Mutating a minibinder against a thioesterase domain

The surface this binder covers runs across several helices, a stretch of beta sheet and neighboring loops, mixing greasy side chains with polar and charged ones. It belongs to a thioesterase domain-containing protein from Candidatus Giovannonibacteria. The binder has 65 residues, arranged as two helices joined by a loop.

Target sequence: MKLTEKNIQKLKKEFFEWPATKSHNLTLNELHRGKAEAYLLLTNIVLTPHPIPMVNGLMIATMSSMVGVYAVKTLISDEYPVLITSHPIKLFEPTVLDEKSLIIKTWVTNNRKARSDVISVAAQIISYNGRLKAKCIFYYKIVPKETMEHRLLSLTKQ

Starting binder: SEYAKALLNNINLLADYIPYLAFAIELLEEDPDNHSEEDIEEAKELYQEYVDTKEGYVKAYEAEQ

Every complex here is modeled, and every binding outcome is predicted rather than measured. Each candidate mutates the working design, meaning the best binder so far. Target residues are always labeled as such; all others are the binder's.

Problem: On the first helix, D16 has no steady partner, while F23 rests against target V82, M148 and R151. Is predicted binding diminished in the D16S/F23L variant?

Solution: No, it is enhanced, and both mutations enter the working design. L23 trades target V82 for L155, S16 stays free, and E30 gains a salt bridge to target R151. The smaller leucine may let that arginine settle, though neither mutation is tested alone.

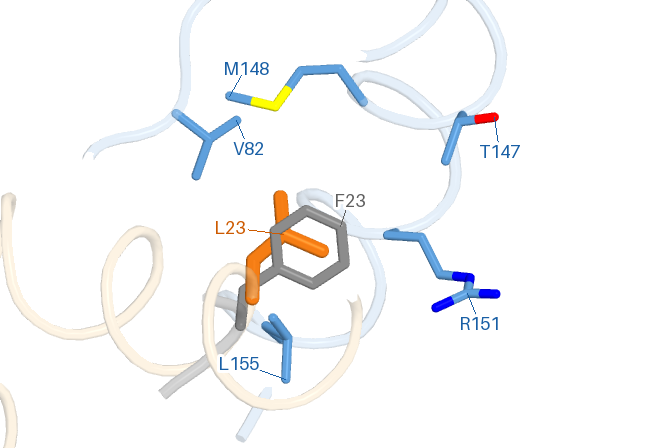
F23L, with the old side chain gray, the new one orange, and target residues including M148, R151 and L155 blue. In every panel, a dashed line is a polar contact in that particular model; a bond that most other predictions lack is treated as absent in the text.

Problem: Loop residue D31 forms a salt bridge with target K141 but lies near the like-charged target D117. Is D31Q predicted to strengthen or weaken binding?

Solution: It is predicted to weaken it, so D31 stays. Glutamine hydrogen-bonds to target K141, and D39 loses its salt bridge to target R115. The attraction given up probably outweighs the repulsion relieved.

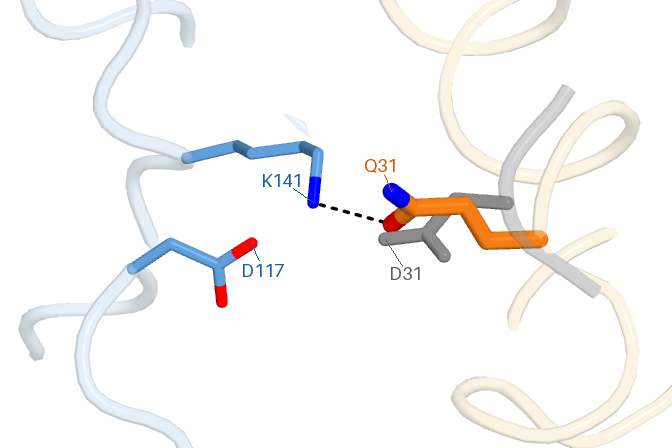
D31Q beside target D117 and K141.

Problem: D31 pairs with target K141. On the second helix, D39 pairs with target R115 and A43 grazes target I84. Would you expect D31Y/D39Q/A43V to loosen the binder's hold?

Solution: Yes, the predicted hold loosens greatly, and the candidate is dropped. The binder cannot be placed reliably, so its new contacts are unknown. Removing acids that face positive target residues is one plausible cause.

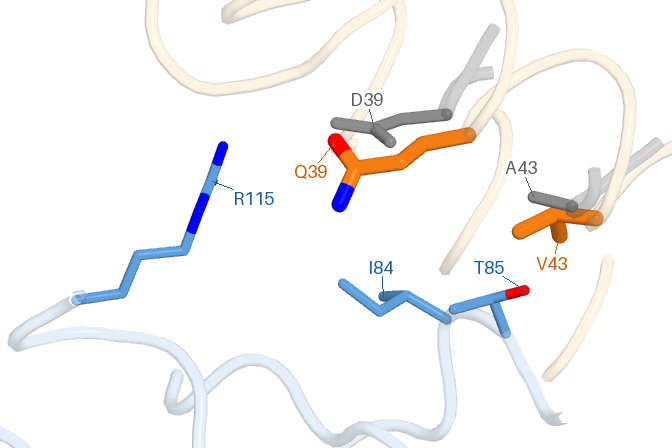
A43V and D39Q with target I84, T85 and R115.

Problem: On the first helix, L13 nestles among target H24, M59 and T62, and A22 brushes target L155. Is modeled binding diminished in L13I/A22P?

Solution: Yes, and neither mutation is kept. I13 loses target T62, P22 leans on target L155, and N10 loses its hydrogen bond to target H24. Isoleucine's shape or proline's tendency to distort helices could be responsible.

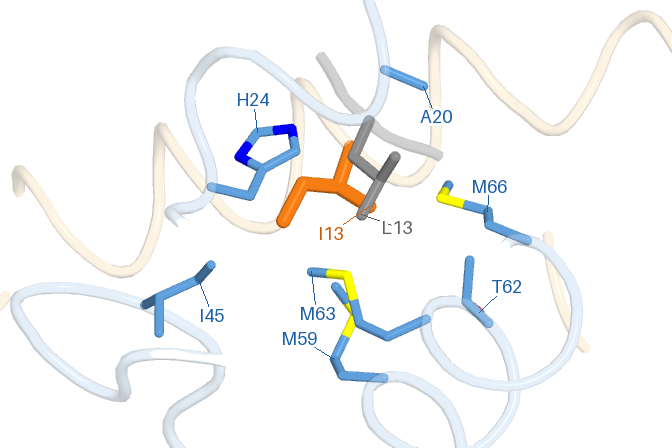
L13I among target H24, M59 and T62.

Problem: E30 and D39 form salt bridges with target R151 and R115 respectively, and L46 lies on target strand residues L83 and T85. Is E30Q/D39Y/L46Y predicted to strengthen or weaken binding?

Solution: It is predicted to weaken it sharply and is discarded. Both bridges disappear, although Y39 reaches target T85 and Y46 adds target S86. Aromatic bulk seems a poor exchange for charge pairing here.

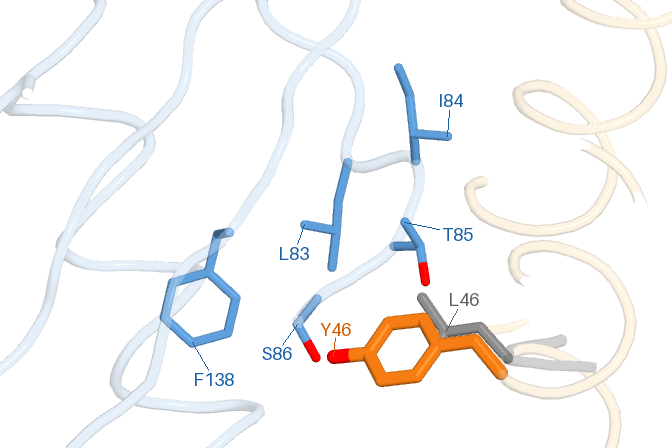
L46Y over target L83, T85 and S86.

Problem: Y3 skims target T48 and P49. Y17 touches target T62, M66 and L83 and hydrogen-bonds to target S65, while loop residue H35 hydrogen-bonds to target K141. Would you expect Y3W/Y17K/H35Y to loosen the hold?

Solution: No, the predicted hold tightens, and all three join the working design. W3 lies against target N44 and L47, while K17 retains only target M66. Y35 hydrogen-bonds to target D117 and K141 and touches target V118, and D31 no longer sits near target D117. Better anchoring at both ends of the first helix may explain the gain, but no single mutation can claim it.

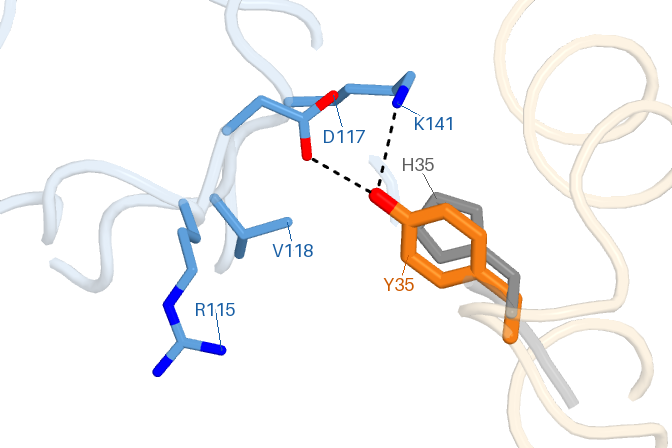
H35Y with target R115, D117, V118 and K141.

Problem: E30, late in the first helix, pairs with target R151. Is predicted binding diminished by E30Q alone?

Solution: No, it is essentially undiminished, and the working design keeps E30. Glutamine hydrogen-bonds to the same arginine, which apparently suffices, perhaps because E26 still supplies a negative charge there.

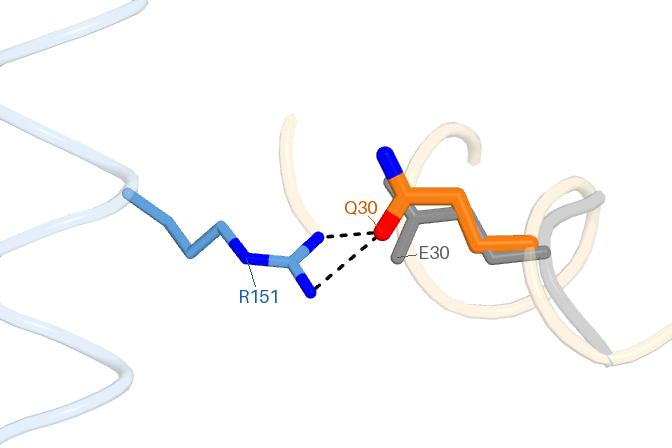
E30Q next to target R151.

Problem: N10 hydrogen-bonds to target H24 and the backbone of target I45, while L13 contacts target H24, M59 and T62. Is N10Y/L13H predicted to strengthen or weaken binding?

Solution: It is predicted to weaken it severely and is rejected. Y10 bonds instead to the backbone of target M59, H13 bonds to target T62, and L14 loses target M59. The new bonds probably cannot repay losing asparagine's network and putting a polar ring in a largely greasy spot.

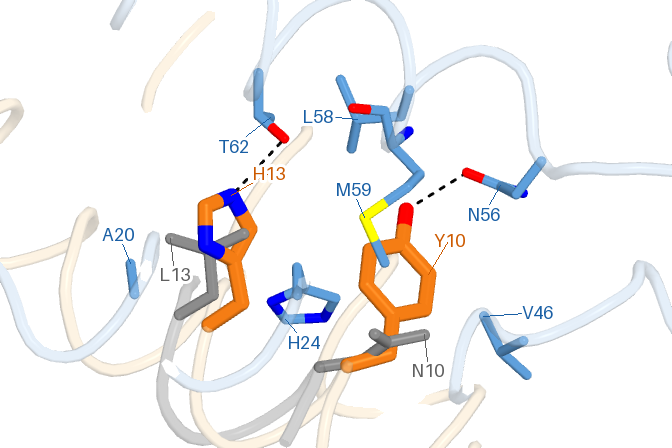
N10Y and L13H near target H24, V46, M59 and T62.

Problem: W3 covers target N44 and L47. On the second helix, Y57 hydrogen-bonds to target N56 and touches target M59. Would you expect W3M/Y57L to loosen the hold?

Solution: No, the modeled hold is about the same, and the working design stands. M3 has no steady contact and L57 only grazes target M59, while K17 gains target T62. The contacts do not explain why these losses cost so little.

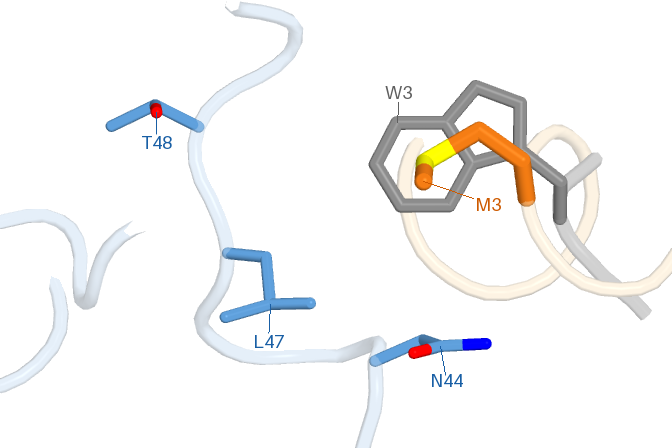
W3M with target N44, L47 and T48.

Problem: L13 sits against target H24, M59 and T62, E26 pairs with target R151, and L28 touches target I84. Is computed binding diminished in L13F/E26P/L28F?

Solution: Yes, greatly, so none is kept. F13 additionally reaches target A20, M63 and M66, F28 stays on target I84, and P26 has no steady partner. Proline removes a salt bridge and may bend the helix, and the rings may crowd the interface despite their wider reach.

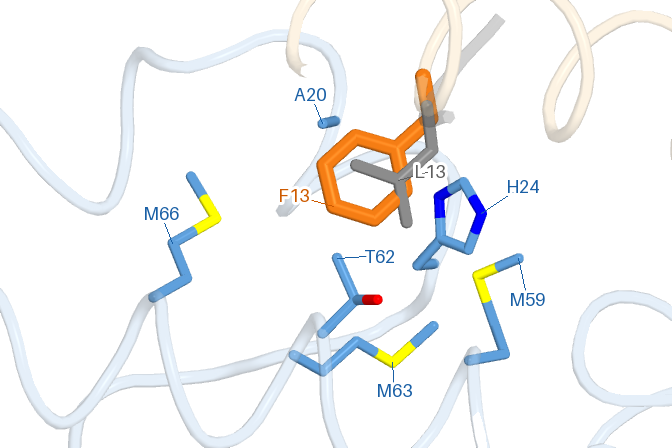
L13F among target A20, H24, M59, T62, M63 and M66.

Problem: L28 rests on target I84, and its neighbor E29 has no lasting target contact. Is L28A/E29K predicted to strengthen or weaken binding?

Solution: Neither; predicted binding stays about the same, and the pair is not adopted. A28 scarcely reaches target I84, and K29 remains free. D31 regains a salt bridge to target K141, which may offset the lost packing.

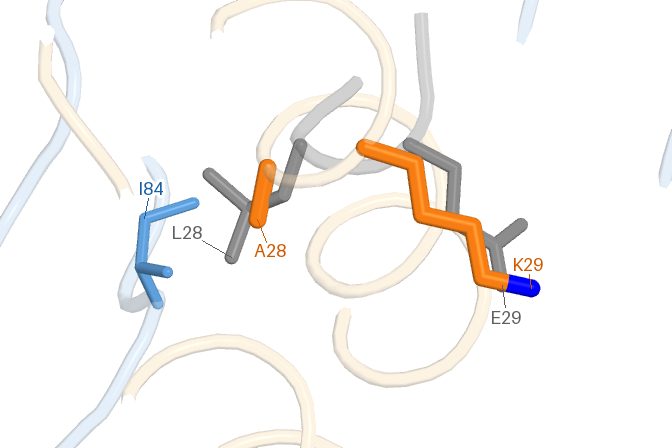
L28A and E29K with target I84.

Problem: A22 brushes target L155, A24 sits against target I84, and Y50 lies on target L58 and T62, hydrogen-bonding to the latter. Would you expect A22M/A24K/Y50F to loosen the hold?

Solution: Yes, the predicted hold is far looser, and the candidate is set aside. No trustworthy arrangement of the complex emerges. Lysine may not fit alanine's hydrophobic niche, and phenylalanine lacks the bonding hydroxyl, but these effects cannot be separated.

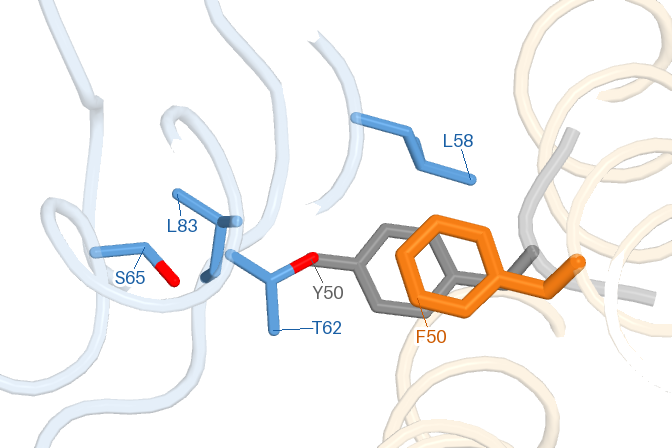
Y50F near target L58, T62, S65 and L83.

Problem: Y20, midway along the first helix, leans on target M148 and L152. Is predicted binding diminished in Y20F?

Solution: No, it is about the same, and Y20 stays. Phenylalanine touches the same residues, suggesting that this greasy patch has little use for the hydroxyl.

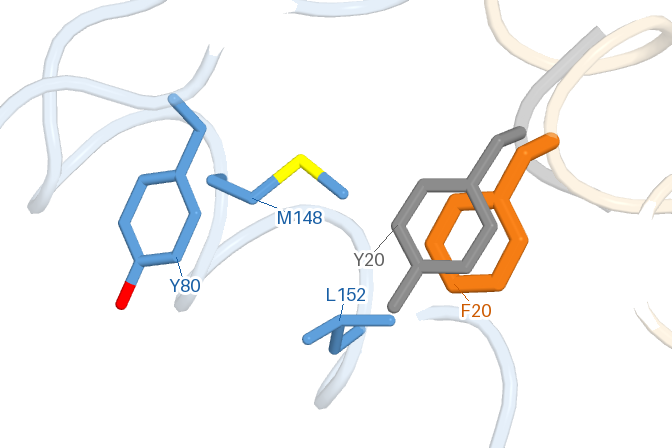
Y20F beside target Y80, M148 and L152.

Problem: Early in the first helix, W3 contacts target N44 and L47, and N9 touches target S23. Is W3L/N9Y predicted to strengthen or weaken binding?

Solution: Neither; the prediction hardly moves, and the working design is retained. L3 has no stable contact, while Y9 keeps target S23 and adds target I45. The changes may cancel, or position 3 may matter little, as the methionine variant also suggests.

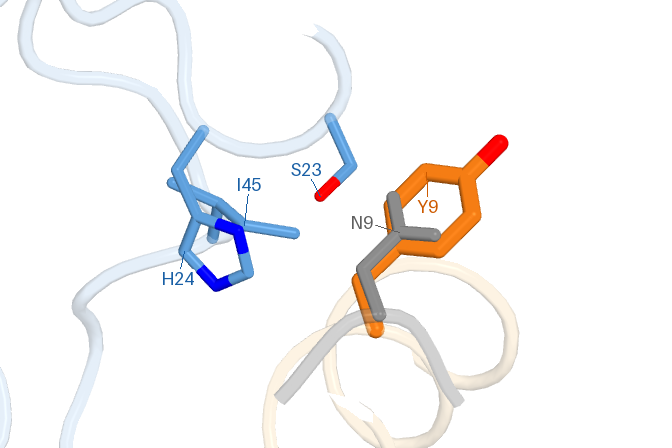
N9Y with target S23, H24 and I45.

Problem: A6 tucks against target N44 and I45, E26 pairs with target R151, and L28 meets target I84. Would you expect A6K/E26R/L28M to loosen the hold?

Solution: Yes, it loosens in the model, and nothing carries forward. K6 swaps its packing for a hydrogen bond to the backbone of target T43, and N10 loses its bond to target I45. M28 keeps target I84, but R26 puts positive charge beside target R151. Repulsion there and crowding at position 6 are both plausible causes.

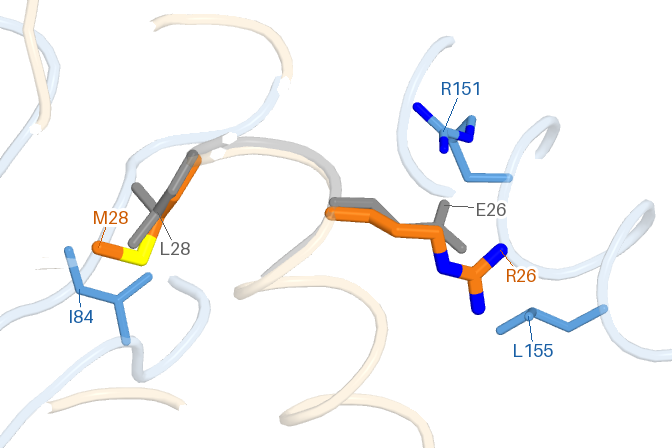
E26R and L28M with target I84, R151 and L155.

Problem: K5, near the start of the first helix, makes no steady contact with the target. Is predicted binding diminished in K5E?

Solution: No, it is enhanced, and K5E joins the working design. E5 has no steady partner either, so contacts do not explain the gain. Glutamate may stabilize the helix's positively polarized beginning or improve the long-range charge balance.

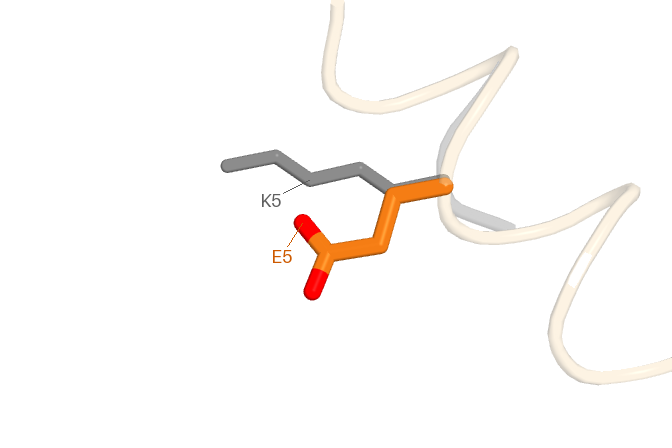
K5E, with no target residue close enough to draw.

Problem: A43, on the second helix, lightly touches target I84 and T85. Is A43Y predicted to strengthen or weaken binding?

Solution: It is predicted to weaken it greatly, so alanine stays. Y43 presses on both residues and hydrogen-bonds to the backbone of target L83. However, L21 loses target L83, and Y35 loses target V118 and its bond to target K141. The ring probably acts as a wedge, displacing other contacts.

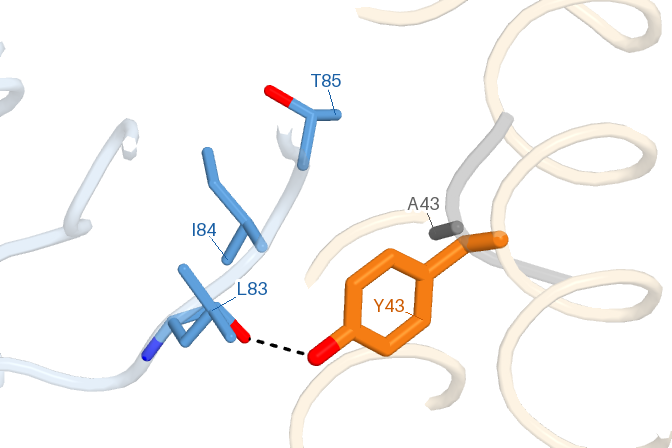
A43Y against target L83, I84 and T85.

Problem: L13 still lies among target H24, M59 and T62. Would you expect L13I by itself to loosen the hold?

Solution: Yes, the computed hold loosens, and leucine remains. I13 keeps target M59 but exchanges target H24 and T62 for A20 and M63. The two side chains are the same size, so isoleucine's branching nearer the backbone is the likely difficulty.

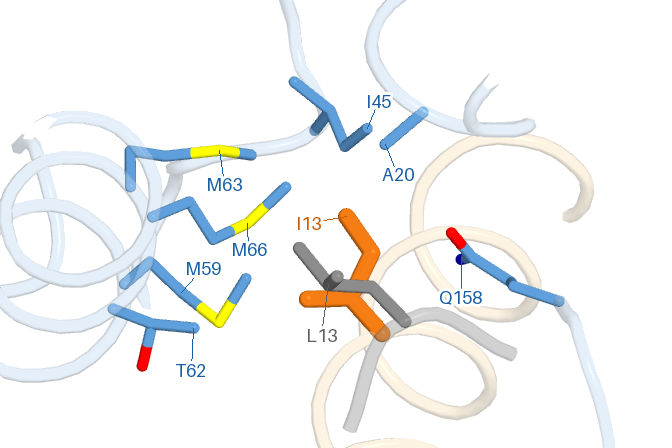
L13I with target A20, M59, T62 and M63.

Problem: A6 fits against target N44 and I45, and loop residue N34 touches target R115. Is predicted binding diminished in A6W/N34D?

Solution: Yes, and both mutations are left behind. W6 spreads along the target loop from V46 to P49, making backbone hydrogen bonds, but W3 loses target N44 and L47, and N9 loses target S23. D34 finds no steady partner. Tryptophan may push its neighbors away, though the loop mutation could contribute.

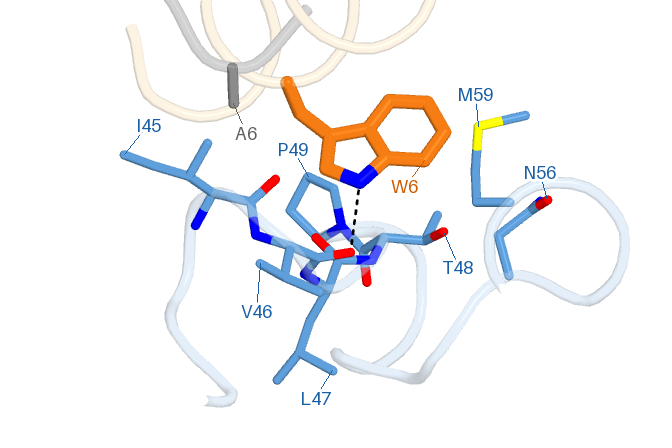
A6W near target V46, L47, T48, P49 and N56.

The best design overall carries Y3W/K5E/D16S/Y17K/F23L/H35Y. It is predicted to bind far better than the starting binder, and its interface is modeled with confidence.

Final binder: SEWAEALLNNINLLASKIPYLALAIELLEEDPDNYSEEDIEEAKELYQEYVDTKEGYVKAYEAEQ

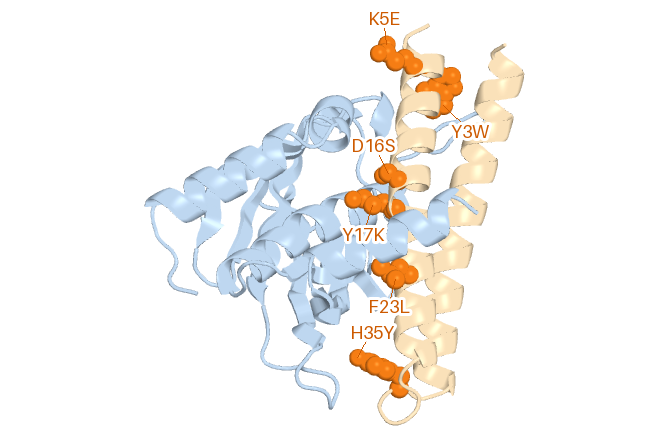
The final complex, with the target pale blue, the binder pale orange, and side chains that differ from the start as orange spheres.

The predictions favor a closely fitted hydrophobic center with polar anchors. On the first helix, that means asparagine at 10 bonding to target H24 and I45, leucine at 13 against target M59 and T62, and an aromatic ring at 20 with leucine at 23 against target M148 and L152. On the second, L46 covers target L83 and T85, and Y50 meets target L58 and T62. Around the edge, the favored design offers E26 and a glutamate or glutamine at 30 to target R151, Y35 to target D117 and K141, and D39 and E42 to target K113. Acids are also preferred at 5 and 31. Many of these preferences rest on combined mutations, while positions 3, 28 and 57 appear more forgiving.

The models argue against bulk in place of the alanines at 43 and probably 6 and 24, prolines within the first helix, positive charge facing target R151, and replacing L13. Extra contacts from a larger side chain seem to be a poor bargain when they disturb the contacts around it.